Shaping a small helical binder to the surface of ClpC

The surface our binder covers belongs to ClpC, the ATP-binding subunit of the ATP-dependent Clp protease from Amycolatopsis marina. It takes in the start of the target chain, stretches of helix and a long loop, and it mixes hydrophobic side chains with charged ones. The binder is a 63-residue miniprotein that lays two helices across it.

Here is the target sequence: MLEILTDQARRAFVLAEEYASSLNHPYIGTEHVLVGLLDEGGTAACALESLGAGESTIRSGIEEIIGRGEPRTTSAAPWTKRTERVVRLAKAAAADEGREFVGTPHLLLGLLSDDDDAGVAVRVLGSLGVTKDAVQAALAA

And here is the starting binder: SERLERERRRALRRLREATMVYLNALLLADDDEESQRAYREARRVYLERLEEYQEAERRVAAS

Structure prediction before any mutation:
């Protein structure tokens, strides 16, 4: 089987799951993936931090929009269709760079390539002026 | 109990393994039927493991 995710990308998904659980959300959405990228602290996190979109700012923005869920006895939750779409967009971003593997910078670009303005991650990043072009420039520096 | 915690940890490992297969199949899927079938099967298994882990969590919480 072809292994396509980097170690950093896999860790970001584990951290996204933990964040969703900490908010009692019965789903893993793009907003949780965004926080997972920041918690992981790798290439995507560095780009976001250089643009002023640090973890505390992003967490505050997300929690303002969606709040906490009802207390749950279980921590695990399924991925949303939007999250699946973003992951496929991340593959497209890696392919555009000629990369064999999907890493955290591609996941971040995938989040910013989603055309649906209703996604919480896109709304928070948009409110901070974080654009796909700005992220691409930060990743190139 | 100790046995219930061992069962929860085993279910978590199986879920994490299924999650990786599911993510890999999602990333590899394109328009061809073979890749779509692989994605659907990996997602089905992932959802089964998710439910199994949630049940193990509930049993620990009830003990």

All the structures and binding effects here are inferred by computation, and none is observed in an experiment. Each variant is built on the parent, the best design so far, and compared with it. Mutations are always in the binder.

We begin with M20R+R43K. M20, in the first helix, rests against the target's R10, while R43, in the second, forms a salt bridge with target E84 but sits near the like charge of K81. Grafting the pair onto the starting design is predicted to improve its grip, and this becomes the parent. R20 forms a salt bridge with target E3, and K43 keeps the E84 bridge without crowding K81. Better charge matching is a plausible reason, though we cannot credit either mutation alone.

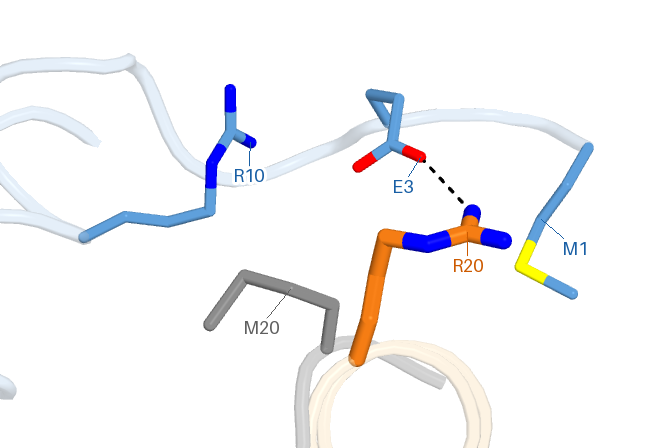
M20R beside target M1, E3 and R10, with the old side chain gray, the new one orange and target residues blue. Here and below, any dashes link polar atoms that lie close in one sampled model; a bond that most other predictions lack is treated as absent in the text.

R16Y replaces a first-helix arginine that pairs with the target's E17. Our model suggests that this hinders recognition, so the parent stays. The tyrosine finds no steady partner, and binder N24 loses its hydrogen bond to the backbone of target L2. A neutral ring seems a poor substitute for a positive charge beside this acidic helix.

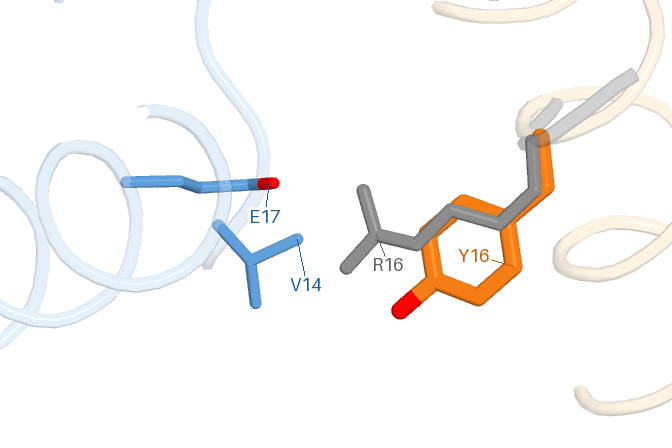
R16Y with target V14 and E17.

L27M changes a leucine that nestles among target I4, L5 and V87, its backbone hydrogen-bonded to K91. Under this variant, the predicted interaction is about the same, and we keep the leucine. Methionine reaches the same hydrophobic group and lies against K91, so this spot probably accommodates either greasy side chain.

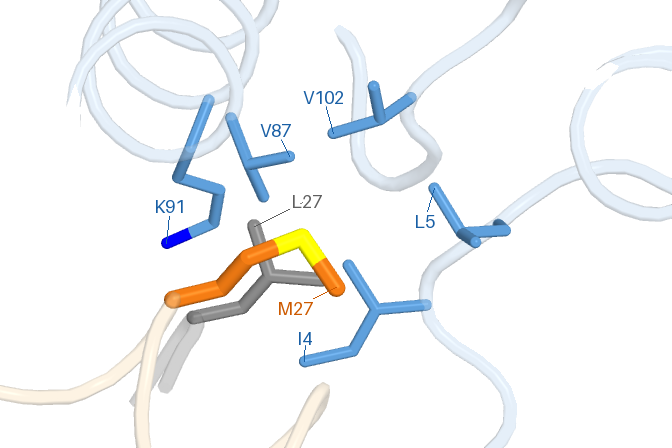
L27M among target I4, L5, V87, K91 and V102.

Next comes L15N+Q54R. L15 only grazes target A76, while Q54, in the second helix, lies against T74 and hydrogen-bonds to the A76 backbone. After these mutations, the predicted affinity is far lower, and both are dropped. N15 just brushes target E17, and R54 hovers near E17, E18 and S21. Binder Y22, L26 and L50 each lose some packing. Giving up the hold on the loop may matter, but the two effects are entangled.

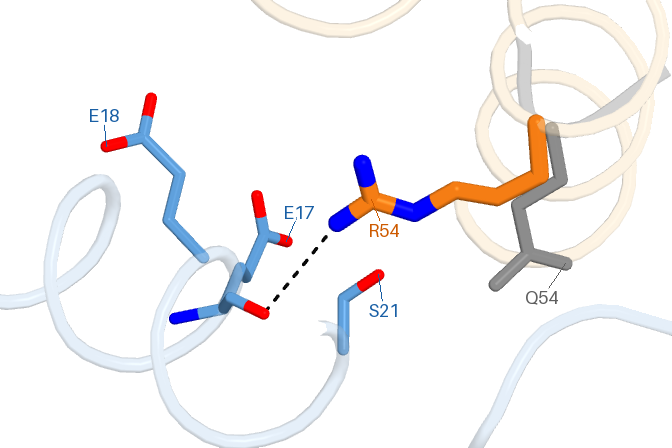
Q54R near target E17, E18 and S21, with the old binder laid onto the new pose.

Y22N acts on a first-helix tyrosine that lies against target W79 and E84 and hydrogen-bonds to the latter. Grafting it onto the parent improves the modelled grip, and N22 is carried forward. The asparagine itself hardly reaches W79, but the binder shifts. Its L12, L15 and R16 now meet target E18, E17 and V14 respectively, while the bridge from K43 to E84 lapses. Removing the bulky ring may let the helix settle more fully along the target.

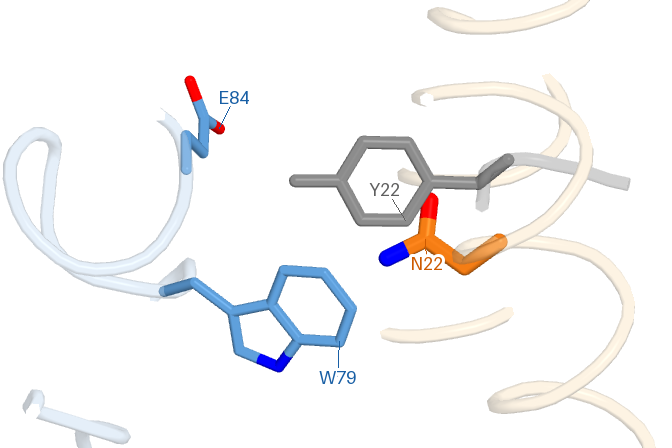
Y22N beside target W79 and E84.

In this pose, binder T19 both touches and hydrogen-bonds to target E17, and we try T19L. Our model suggests that it severely hinders recognition, so threonine stays. Leucine lies against target W79 instead, and binder L12 and L15 lose their new contacts. The likely trouble is a larger side chain with no hydroxyl to offer the glutamate.

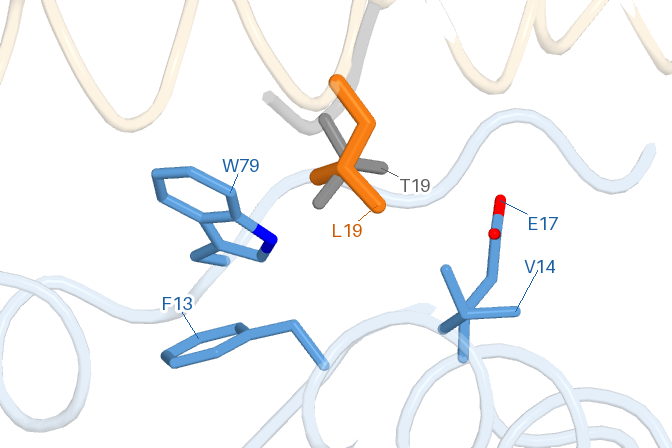
T19L with target F13, V14, E17 and W79.

L15R alters the leucine that now leans on target E17. Under this variant, interaction is predicted to be strongly disfavoured, and we set it aside. The arginine does form salt bridges with target E17 and E18, but binder L12, N24 and L47 all lose contacts. Attractive local pairings apparently fail to make up for a disturbed fit elsewhere.

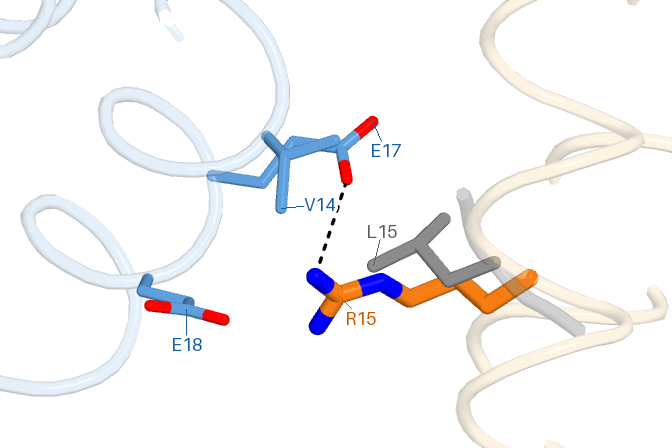
L15R with target V14, E17 and E18.

N24D changes a first-helix asparagine that hydrogen-bonds to the backbone of target L2 and I4. After this mutation, the computed affinity is lower, and the parent stands. Aspartate makes only glancing contact with target I4 and L5, and binder R20 loses its bridge to E3. A carboxylate cannot donate hydrogen bonds as an amide does, and its charge probably sits badly near E3.

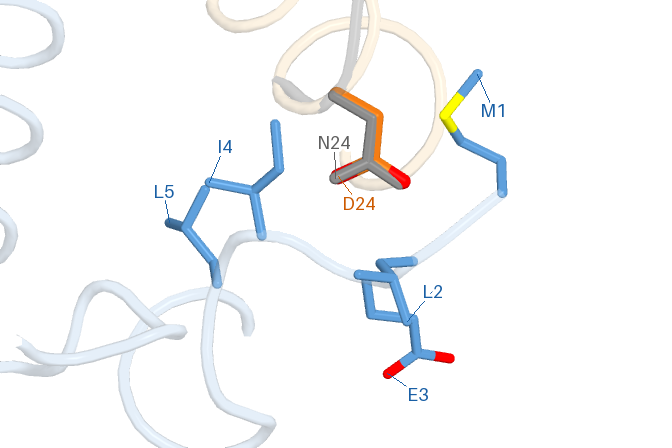
N24D beside target residues M1 through L5.

N24Q+L28R revisits that backbone-binding asparagine, along with a leucine resting on target L2 and I4. Grafting the pair onto the parent leaves its predicted grip essentially unchanged, so neither is retained. Q24 preserves the backbone hydrogen bonds and adds one to target E3, while R28 lies along M1 and I4 and bonds to the L2 backbone. This fits the idea that an amide matters at 24, although the extra contacts bring no evident gain.

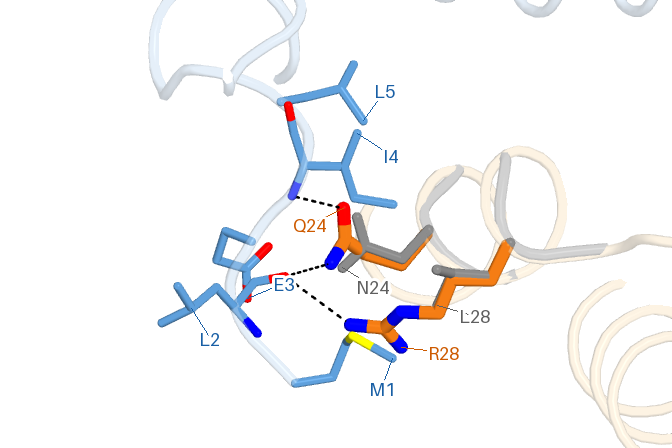
N24Q+L28R beside target residues M1 through L5.

L15V shortens the leucine that lies against target E17. Our model suggests that this greatly hinders recognition, and it is discarded. The binder can no longer be placed reliably, so there are no contacts to explain the result. Valine is less comfortable in a helix, and since arginine also fares badly, leucine may offer a useful combination of shape and helix preference.

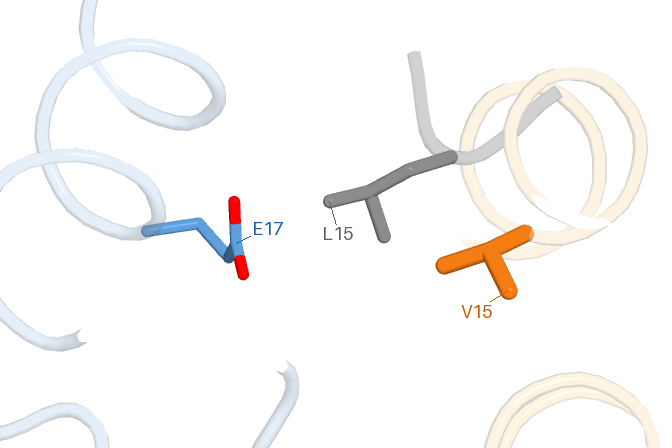
L15V with target E17.

T19R puts a long, positive side chain in place of the threonine that hydrogen-bonds to target E17. Under this variant, the modelled interaction is heavily disfavoured, and T19 remains. No dependable binding arrangement emerges. Taken with the leucine result, this suggests a site with little room, even for a charge that complements the glutamate.

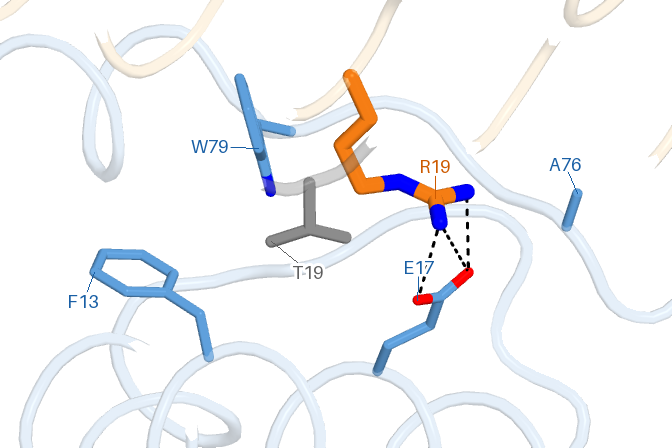
T19R with target F13, E17, A76 and W79.

Over in the second helix, Y53 covers target E18 and S21, and the mutation is Y53L. After it, the predicted affinity is much lower, so we keep the tyrosine. Leucine meets target A76 instead, while binder L12, L15 and T19 lose contacts with E18 and E17. The broad ring may help hold the binder against that target helix.

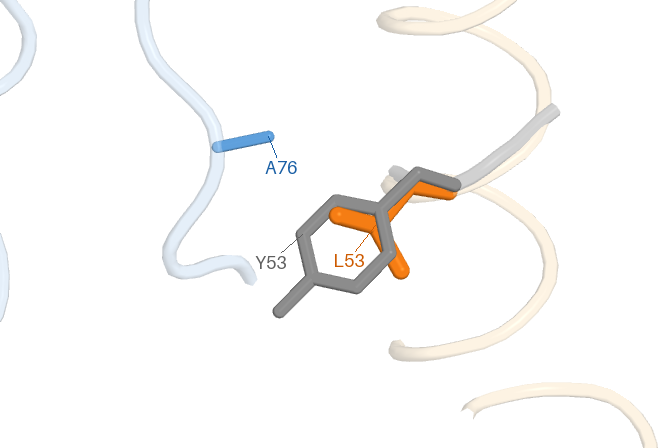
Y53L near target A76, with the old binder laid onto the new pose.

K43E+E51M changes two second-helix residues with only faint contacts, K43 to target E84 and E51 to S75 and A76. Grafting them onto the parent is predicted to loosen its grip sharply, and both are left behind. E43 touches target P78 but brings a negative charge close to E84, while M51 merely skims T74 and A76. Repulsion is a reasonable suspect, though this pair does not isolate it.

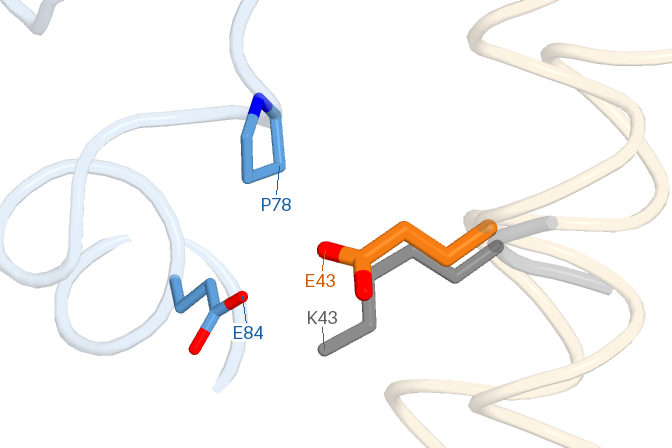
K43E beside target P78 and E84.

L50M changes a second-helix leucine resting on target A76. Our model suggests that it enhances recognition, and this is the new parent. Methionine touches both target E17 and A77. Binder T19, N22 and L27 gain contacts with V14, W79 and R88 respectively, although L15, Y46 and L47 give some up. The longer, flexible chain probably fits better between the target's helix and loop.

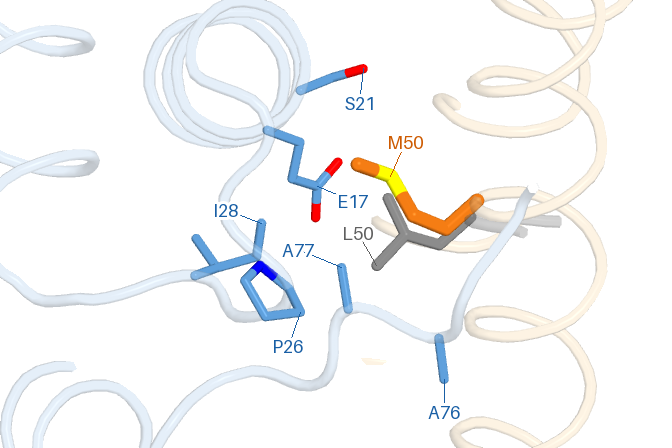
L50M among target E17, S21, P26, I28, A76 and A77.

R58D reverses the charge of an arginine that runs along target T73 and T74, hydrogen-bonding to T74 and the R72 backbone. Under this variant, interaction is expected to be largely unaffected, and R58 stays. Aspartate forms a salt bridge with target R72, so one way of holding the loop may simply replace another.

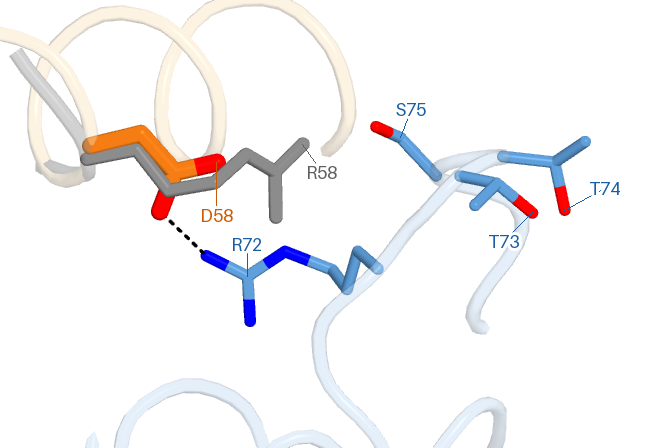
R58D beside target R72, T73, T74 and S75.

Nearby, E55R replaces a glutamate that hydrogen-bonds to target T74. After this mutation, the computed affinity is about the same, and the parent is kept. The arginine makes no lasting target contact, which suggests that the original bond contributes little.

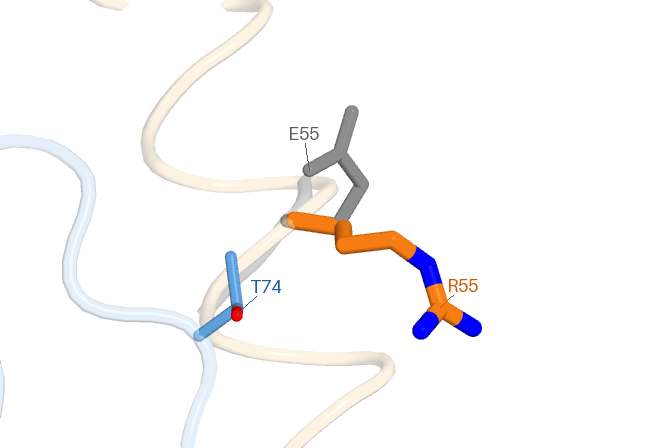
E55R with target T74.

Y46F removes the hydroxyl from a second-helix tyrosine that lies against target E17 and W79 and hydrogen-bonds to the A77 backbone. Grafting it onto the parent leaves the predicted grip much as it was, so we retain tyrosine. Phenylalanine keeps the ring contacts, while binder M50 reaches target I28 and Q54 bonds to the A77 backbone. The hydroxyl appears dispensable, perhaps because its neighbours compensate.

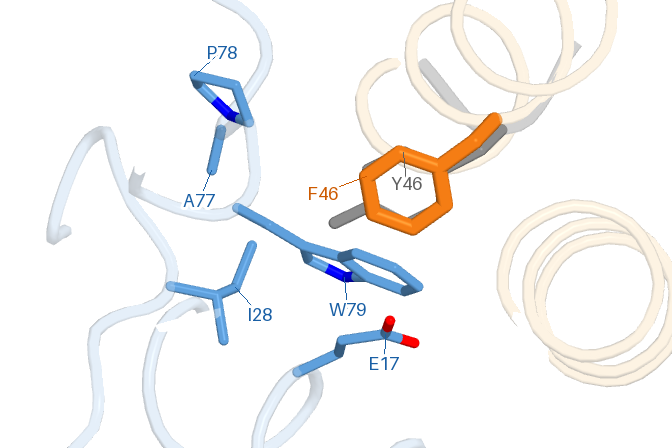
Y46F among target E17, I28, A77, P78 and W79.

The best design overall carries M20R+Y22N+R43K+L50M. It is predicted to bind far better than the starting design, and its interface is modelled with confidence.

Its sequence is: SERLERERRRALRRLREATRVNLNALLLADDDEESQRAYREAKRVYLERMEEYQEAERRVAAS

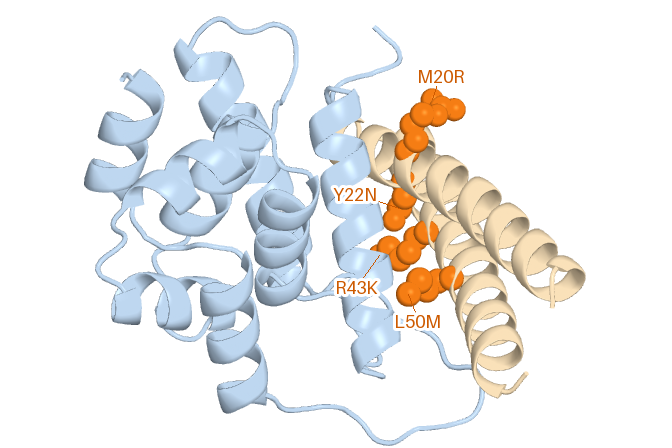
The whole final complex, with the target pale blue, the binder pale orange and the side chains changed from the start as orange spheres.

So what does this target want? The predictions favour a hydrophobic centre, with binder L23, L26 and L27 covering target I4, L5, F13, W79 and V87, and methionine tolerated at 27. Along the target helix bearing E17 and E18, they favour a small hydrogen-bonding threonine at 19, leucine at 15, arginine at 16 and tyrosine at 53. They prefer flexible methionine at 50 and compact asparagine over tyrosine at 22, and accept either ring tested at 46.

Around that centre, the models favour an amide at 24 for the target's exposed backbone. They also favour R20 and K43, introduced together, which in the final complex form salt bridges with target E3 and E84. Positions 55 and 58, by the loop, tolerate charge reversal. The changes to avoid, on these predictions, are larger side chains at 19, arginine or valine at 15, tyrosine at 16, leucine at 53, and negative charge at 24 and possibly 43. An added contact seems worth having only when the rest of the binder stays well seated.